A binder for this site on a DUF1947 domain-containing protein from a Candidatus Bathyarchaeota archaeon faces a mixed chemical problem. Methionine, valine, proline and tryptophan offer greasy surfaces, while nearby lysines, arginines and histidines need water or polar partners.

The target sequence is: MSKGFKRCFVRSKEAKRIIKDASERLGLRNDVLMPNAKVELVETDFCQLFLVNGEPILFKVDEKIFPTLFFNEAVRFLPKVVVDMGAVPHVCNGANVMAPGVVCLEGNFNRGEVVVVIDERHGKPLAIGESLFTSLEFSEMKHGTVVKNFHFVGDKIWKLARSLIDKF

The starting design, a 67-residue minibinder, is: MTYSEIIEKLNKPIRPLSEAFFAFLLLYSDEGLGSDEEYEKFTEAHKPIRDALEESRDIVKEAKEKE

Predicted structure:
Amino acid sequence: MSKGFKRCFVRSKEAKRIIKDASERLGLRNDVLMPNAKVELVETDFCQLFLVNGEPILFKVDEKIFPTLFFNEAVRFLPKVVVDMGAVPHVCNGANVMAPGVVCLEGNFNRGEVVVVIDERHGKPLAIGESLFTSLEFSEMKHGTVVKNFHFVGDKIWKLARSLIDKF
Amino acid sequence: MTYSEIIEKLNKPIRPLSEAFFAFLLLYSDEGLGSDEEYEKFTEAHKPIRDALEESRDIVKEAKEKE
């Protein structure tokens, strides 16, 4: 059995700051992440996971905040990087997205922005990543890493978040 | 048989293998039909199969480039 994780409420001032920072980074409206939401922190050795009104929808790693794959509104809203079926097992094993694996893009983004990696067949959200280039630059990329993979289906963050949802 | 023909034969199973992976992924992620342990066992078993095919193909590609 893995070691237990400490779960505690974040103080109101810090909770507001986390919500504000997440909304700005993800481009979300106030009616998606309410400024007065209750925020809980689960501290782990691989990330800080945040529950917003009981939902494990945000995480932080390397001082960067991201949505989990359970944050459905963020996943729906954010730009998409569509990968071919051959790339799917690699992405779902933690590999970064390489230029040859990209089929197309949905939406626009700049360097350092959060993107959702989806498959070409069903549009299934596979991973949350950070783009290394602008959306305009992607069409010119023939090789190399284009998205850094931070969170994917079945990873440690997924398992932790899912366990918190299932226990409820 | 040419290097190109060998590469094609090695590429042929990769897409169906990835599609099988994706089908299991959907059962795990969307249907809740696999435990975390079962999904982990599947991904650990699937990875060496795909890696072996890709490595074999890459060896032939490198040999072809040296011609």
């Amino acid at each position: 059995m893995s070691k237990g994780f400490k779960r505690c409420f974040v103080r109101s001032k810090e909770a507001k700051r986390i919500i504000k920072d997440a909304s700005e980074r993800l481009g979300l409206r106030n009616d998606v992440l309410m400024p007065n939401a209750k925020v809980e922190l689960v501290e782990t050795d691989f990330c800080q996971l945040f529950l917003v009104n009981g939902e494990p929808i945000l995480f932080k790693v390397d001082e960067k905040i991201f949505p989990t794959l359970f944050f459905n509104e963020a996943v729906r809203f954010l730009p998409k990087v569509v990968v071919d079926m051959g790339a799917v097992p690699h992405v779902c094993n933690g590999a970064n997205v390489m230029a040859p694996g990209v089929v197309c893009l949905e939406g626009n983004f700049n360097r350092g922005e959060v993107v959702v990696v989806i498959d070409e067949r069903h549009g299934k959200p596979l991973a949350i990543g950070e783009s290394l280039f602008t959306s305009l630059e992607f069409s010119e990329m023939k090789h190399g890493t284009v998205v850094k993979n931070f969170h994917f289906v079945g990873d440690k963050i997924w398992k932790l978040a899912r366990s918190l949802i299932d226990k409820f | 048989m040419t290097y190109s023909e060998i590469i094609e034969k090695l590429n042929k199973p990769i897409r169906p293998l990835s599609e099988a992976f994706f089908a299991f992924l959907l059962l795990y992620s969307d249907e809740g039909l696999g435990s975390d342990e079962e999904y982990e066992k599947f991904t650990e078993a699937h990875k060496p199969i795909r890696d072996a095919l890709e490595e074999s193909r890459d060896i032939v590609k490198e040999a072809k480039e040296k011609e």

The binder meets the target with two helices. Nothing here is measured in a lab: every structure and outcome is a computed prediction. Each mutant is made from the working design, the best so far, and compared with it.

Q: Is L26Q predicted to strengthen binding to the target?

A: No, predicted binding gets far weaker. Binder Leu26, in the first helix, rests against target Lys124, and the glutamine mutant cannot be placed reliably. Much of a lysine side chain is hydrocarbon, so a polar amide may cover it less well than leucine.

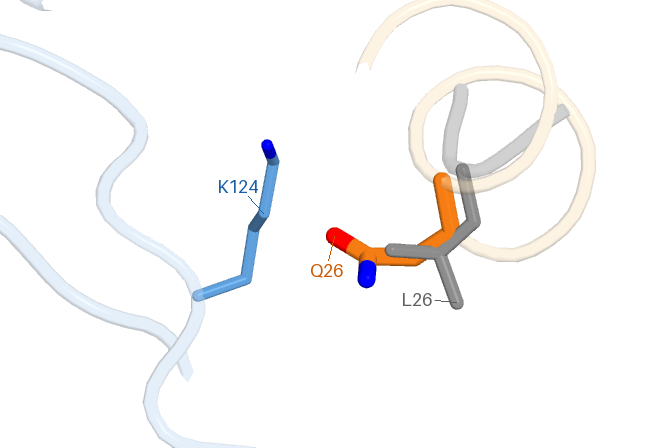
L26Q overlaid on the earlier pose near target Lys124, with the old side chain gray, the new one orange and target residues blue. Only one of the repeated predictions is pictured each time, with dashes for its possible hydrogen bonds; some don't hold up in repeat predictions, and the text doesn't count them.

Q: True or false: the G32N, E40D, K47R mutant is expected to outperform the working design.

A: False, it is expected to underperform badly, with no dependable binding geometry. Binder Gly32, in a loop, grazes target Arg162. In the second helix, Glu40 forms a salt bridge with target Lys159 and Lys47 touches target Asn93. Keeping the charges while changing reach and loop flexibility may not be enough, but no single mutation can be blamed.

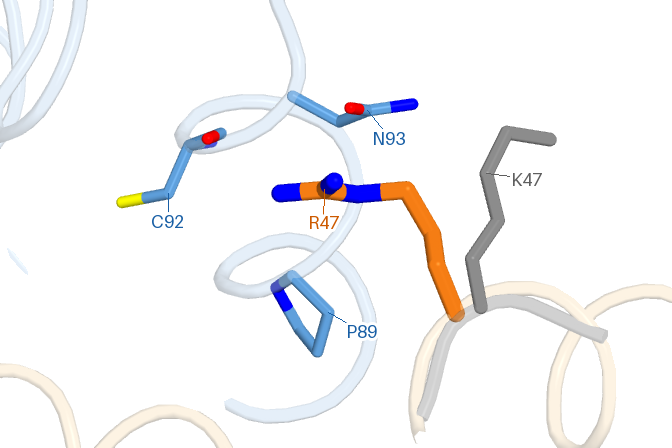
K47R overlaid on the earlier pose, with target Pro89, Cys92 and Asn93.

Q: Is the S18L, F21W mutant a stronger or weaker predicted binder than the working design?

A: Much weaker. In the first helix, binder Ser18 meets target Pro89, while Phe21 covers target Val88, Pro89 and Cys92. The mutant's placement is uncertain. Enlarging both side chains may crowd this patch.

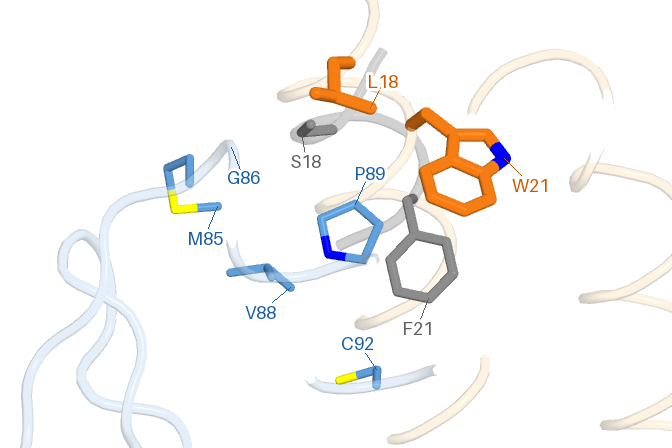
F21W and S18L overlaid on the earlier pose, with target Met85, Val88, Pro89 and Cys92.

Q: How do S29E and R50N alter modelled recognition of the target?

A: Recognition worsens. At the end of the first helix, binder Glu29 replaces serine's hydrogen bond to target Lys124 with a salt bridge. In the second helix, Asn50 keeps arginine's hydrogen bond to target His90 but loses target Gly86 and Pro89. Binder Leu25 also leaves target Cys92, and Tyr28 leaves target Val153 and Gly154. The new charge pair apparently does not repay these losses.

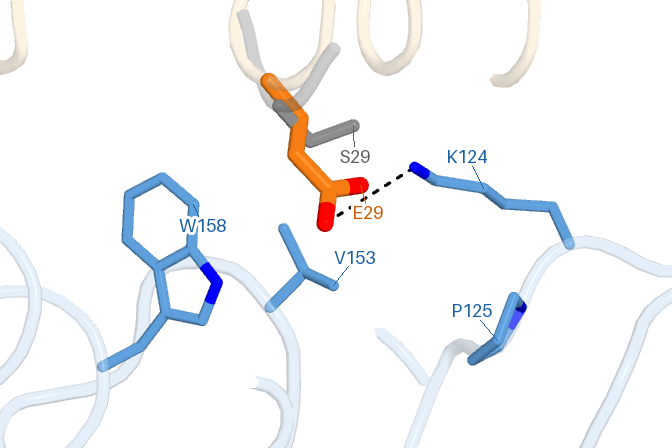
S29E with target Lys124, Val153 and Trp158.

Q: Where does the S18K mutant stand against the working design in predicted binding?

A: Far behind. Binder Ser18 sits against target Pro89, and with lysine there no trustworthy complex emerges. A long, charged side chain probably finds too little room.

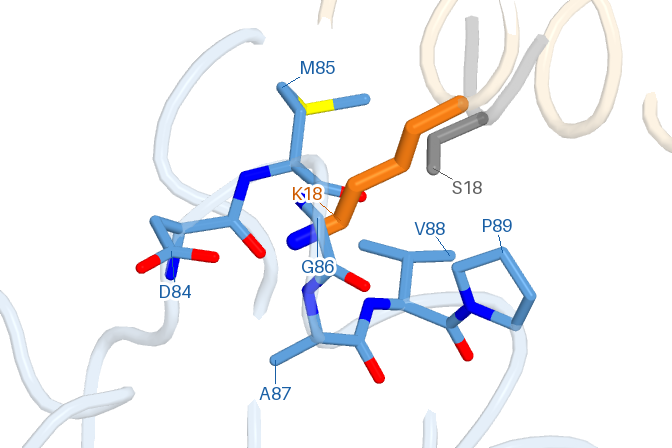
S18K overlaid on the earlier pose, with target Met85, Gly86 and Pro89.

Q: Is S18G predicted to strengthen binding?

A: Yes, predicted binding strengthens, and this mutant becomes the working design. Binder Gly18 only brushes target Met85 and Pro89. Binder Glu19 gains contact with target Met85 and Glu54 leans on target His90, although Leu25 leaves target Cys92 and Tyr28 leaves target Val153 and Gly154. Removing the side chain may let the helix settle closer, which fits the results with leucine and lysine.

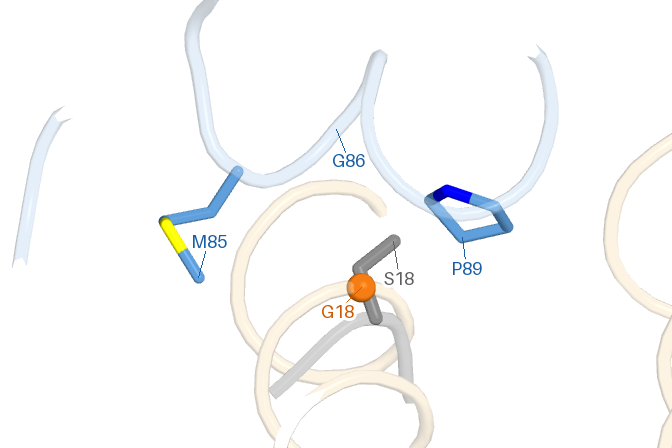
S18G with target Met85, Gly86 and Pro89.

Q: True or false: the L25P, E40Q mutant is expected to outperform the working design.

A: False, it is expected to fall far short, and its position on the target is unresolved. Binder Leu25 touches target Val153 from within the first helix, which proline would tend to distort. Glutamine also removes the charge that binder Glu40 pairs with target Lys159. Either could matter.

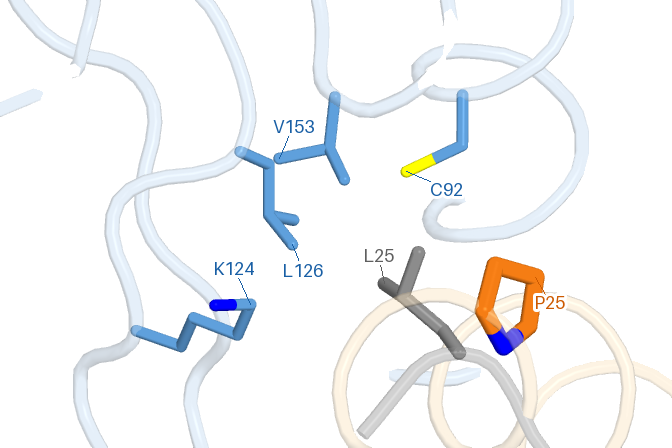
L25P overlaid on the earlier pose, with target Cys92, Leu126 and Val153.

Q: Is the Y28L, D36L, E40D mutant a stronger or weaker predicted binder?

A: Far weaker, with no reliable arrangement of the two proteins. Binder Tyr28, in the first helix, lies against target Trp158, while Asp36 and Glu40 in the second pair with target Arg162 and Lys159. Losing a ring, removing one acid and shortening another plausibly undermines this whole end of the interface.

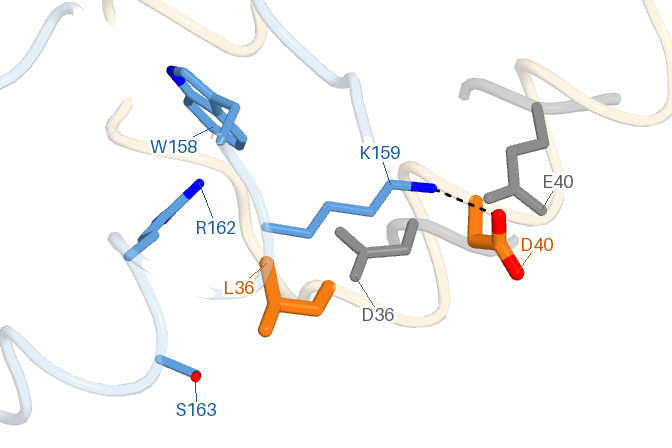
D36L and E40D with target Trp158, Lys159 and Arg162.

Q: How does L25M alter modelled recognition?

A: Recognition is essentially unchanged, so leucine stays. Binder Met25 keeps target Val153 and also reaches target Cys92, Lys124 and Leu126, but binder Ser29 loses its hydrogen bond to Lys124. A flexible hydrophobic side chain seems acceptable here, though its wider reach brings no net gain.

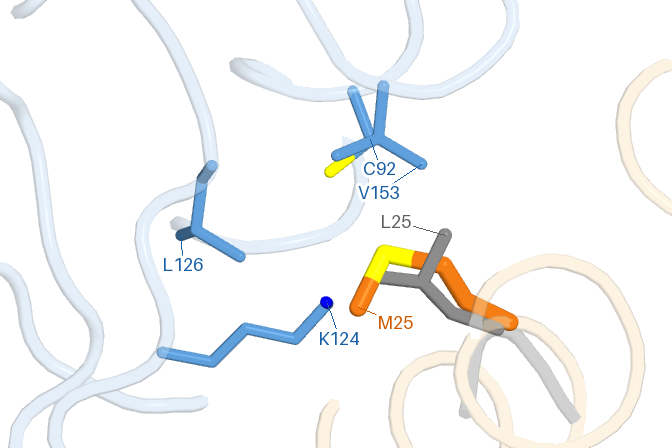
L25M with target Cys92, Lys124, Leu126 and Val153.

Q: Where does the E19Q, L25D, D51Q mutant stand in predicted binding?

A: Far behind the working design, without a credible docked structure. Binder Glu19, in the first helix, touches target Met85 and forms a salt bridge with target Arg121, which glutamine cannot do. Asp25 would put a charge beside hydrophobic target Val153. Both are plausible costs, whereas binder Asp51, in the second helix, only skims target His90.

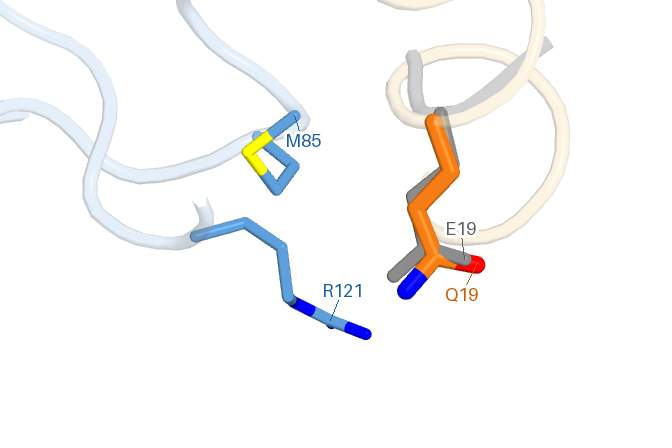
E19Q overlaid on the earlier pose, with target Met85 and Arg121.

Q: Are Y39L and R50L predicted to strengthen binding?

A: No, predicted binding stays about the same, and neither is kept. In the second helix, binder position 39 remains marginal, near target Gly154. Leu50 still covers target Pro89 and His90, without arginine's hydrogen bond. Binder Leu25 and Tyr28 regain the contacts lost with S18G, while Asp36 loses its salt bridge to target Arg162. Nonpolar coverage may be much of what position 50 supplies.

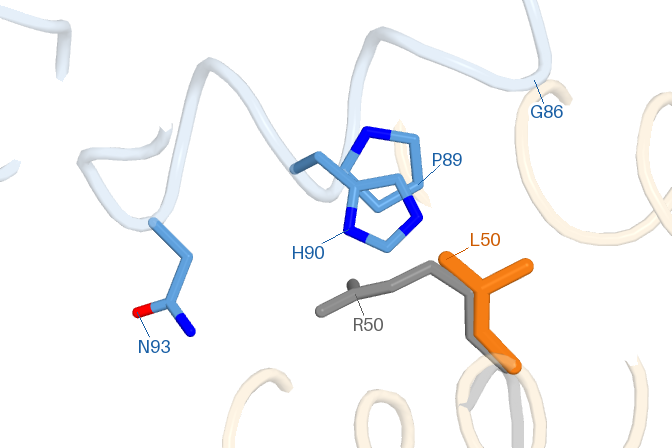
R50L with target Pro89 and His90.

Q: True or false: the F22H, D36E, R50S mutant is expected to outperform the working design.

A: False, it is expected to do far worse. In the first helix, binder Phe22 nestles among target Met85, Val88, Asp119, His122 and Lys124. Histidine adds a hydrogen bond to Asp119 but loses Lys124. Binder Glu36 misses the salt bridge to target Arg162, and Ser50 scarcely reaches target Pro89 and His90. These losses probably outweigh the new bond.

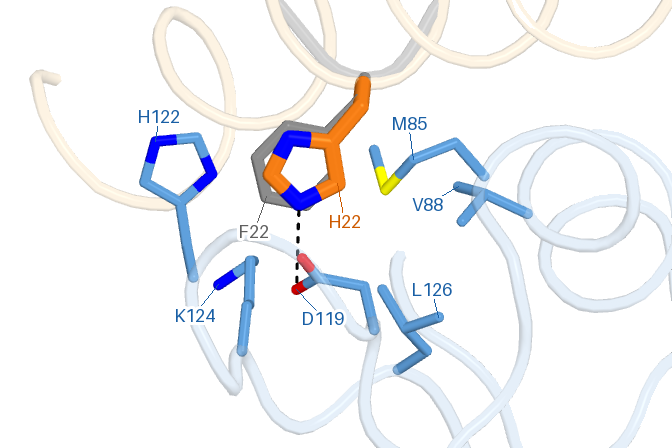
F22H with target Met85, Val88, Asp119, His122 and Lys124.

Q: Is the F22L, Y28W mutant a stronger or weaker predicted binder?

A: Stronger, and both mutations enter the working design. Binder Leu22 keeps phenylalanine's partners, while Trp28 extends from target Trp158 to Gly154 and Lys159. Binder Leu25 regains target Cys92. In exchange, binder Phe21 leaves target Val88, Ser29 loses its bond to target Lys124, and Asp36 leaves target Lys159. The broader ring is a plausible benefit, but neither mutation is tested alone.

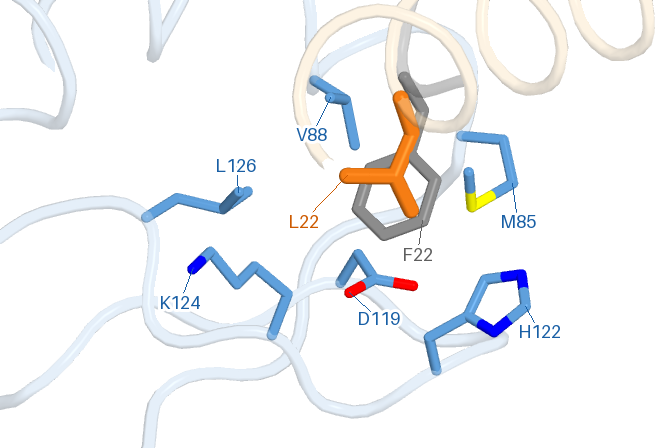
F22L with target Met85, Val88, Asp119, His122 and Lys124.

Q: How does Y39K alter modelled recognition?

A: Recognition worsens. Binder Tyr39 lightly touches target Cys92, and lysine is just as peripheral, near target Gly154. Binder Leu22, however, loses target His122 and Lys124. The local contacts do not explain this, though a positive charge may suit this lysine- and arginine-rich site poorly.

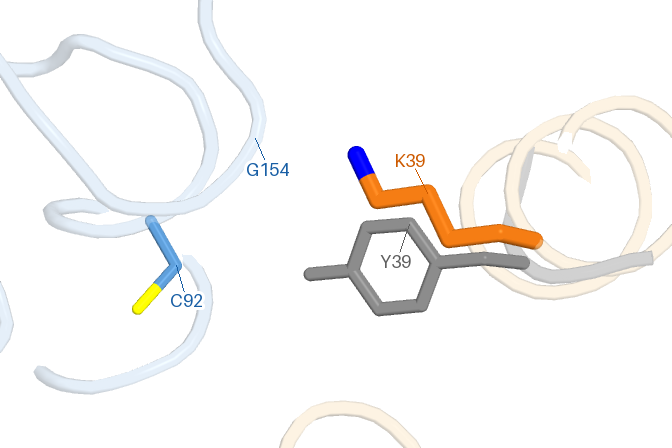
Y39K with target Cys92 and Gly154.

Q: Where does the R50N, E54W mutant stand in predicted binding?

A: Behind the working design. Binder Asn50 keeps target Pro89 and the hydrogen bond to target His90, but no longer lies against that histidine. One turn along the second helix, Trp54 trades glutamate's hydrogen bond to His90 for contact with target Gly86 and His90. The added bulk seems not to compensate.

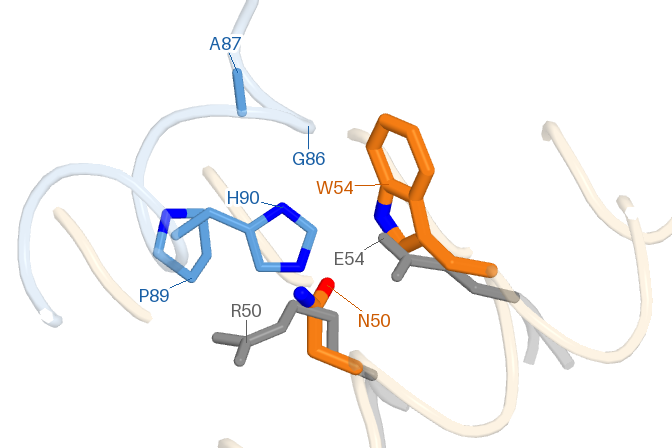
R50N and E54W with target Gly86, Pro89 and His90.

Q: Are P13E, R15Y and P16A predicted to strengthen binding?

A: Yes, predicted binding strengthens, and all three are carried forward. Binder Tyr15, in the first helix, keeps arginine's contact with target Met85 but gives up its salt bridge to target Glu120. Positions 13 and 16 make no lasting target contact before or after, and binder Leu25 loses target Cys92. The contacts do not explain the gain. Replacing two prolines may steady the helix.

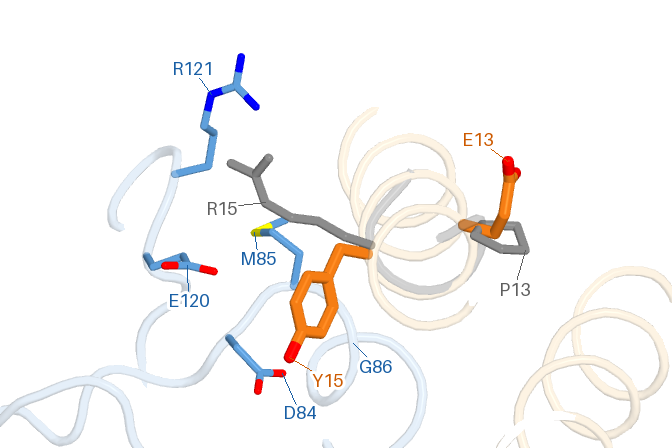
R15Y and P13E with target Met85, Glu120 and Arg121.

Q: True or false: the Y39K, E54D mutant is expected to outperform the working design.

A: False, it is expected to underperform by a wide margin, with no convincing placement. Binder Tyr39 grazes target Cys92, while Glu54 rests against target His90 and hydrogen-bonds to it. Y39K alone is already unfavorable in the preceding working design, and the shorter aspartate may add to the cost by falling short of His90.

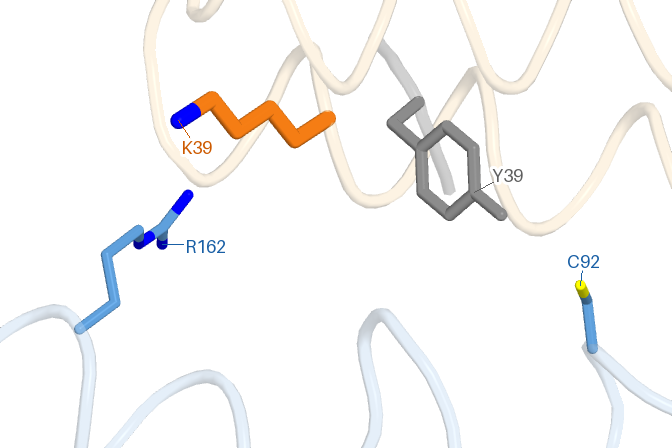
Y39K overlaid on the earlier pose, with target Cys92 and Arg162.

The best design overall carries P13E, R15Y, P16A, S18G, F22L and Y28W. It is predicted to bind far better than the start, with a confidently modelled interface.

Its sequence is: MTYSEIIEKLNKEIYALGEAFLAFLLLWSDEGLGSDEEYEKFTEAHKPIRDALEESRDIVKEAKEKE

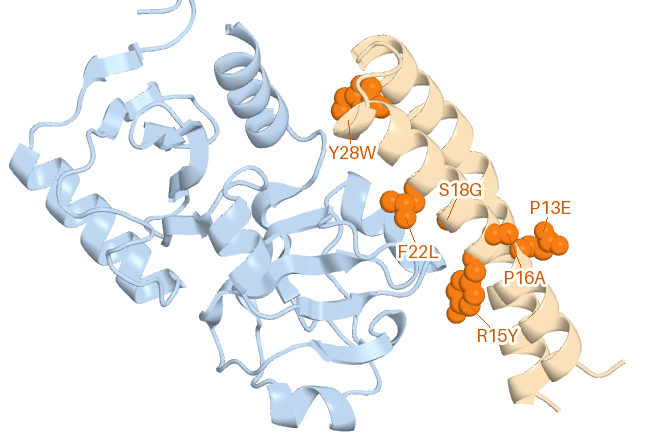
The final complex, with the target pale blue, the binder pale orange and side chains that differ from the start as orange spheres.

The predictions favor a largely hydrophobic first helix with glycine at binder position 18, facing target Met85 and Pro89. Binder Phe21 covers target Pro89 and Cys92, Leu22 fits among target Met85, Val88, Asp119 and Lys124, and leucine or methionine at 25 meets target Val153. Binder Leu26 shields target Lys124, and a large aromatic at 28 lies against target Trp158.

Around this core, the favored design keeps acids opposite the target's positive charges: binder Glu19, Asp30, Asp36 and Glu40 pair with target Arg121, Lys124, Arg162 and Lys159, respectively. Target His90 is served by binder Glu54 and by a side chain at 50 large enough to cover it.

The clearest things to avoid are lysine at binder positions 18 and 39 and glutamine at 26. With less certainty, since these changes come in combination, the predictions also disfavor proline or aspartate at 25, short polar residues at 50, and shortening or neutralizing the interface acids.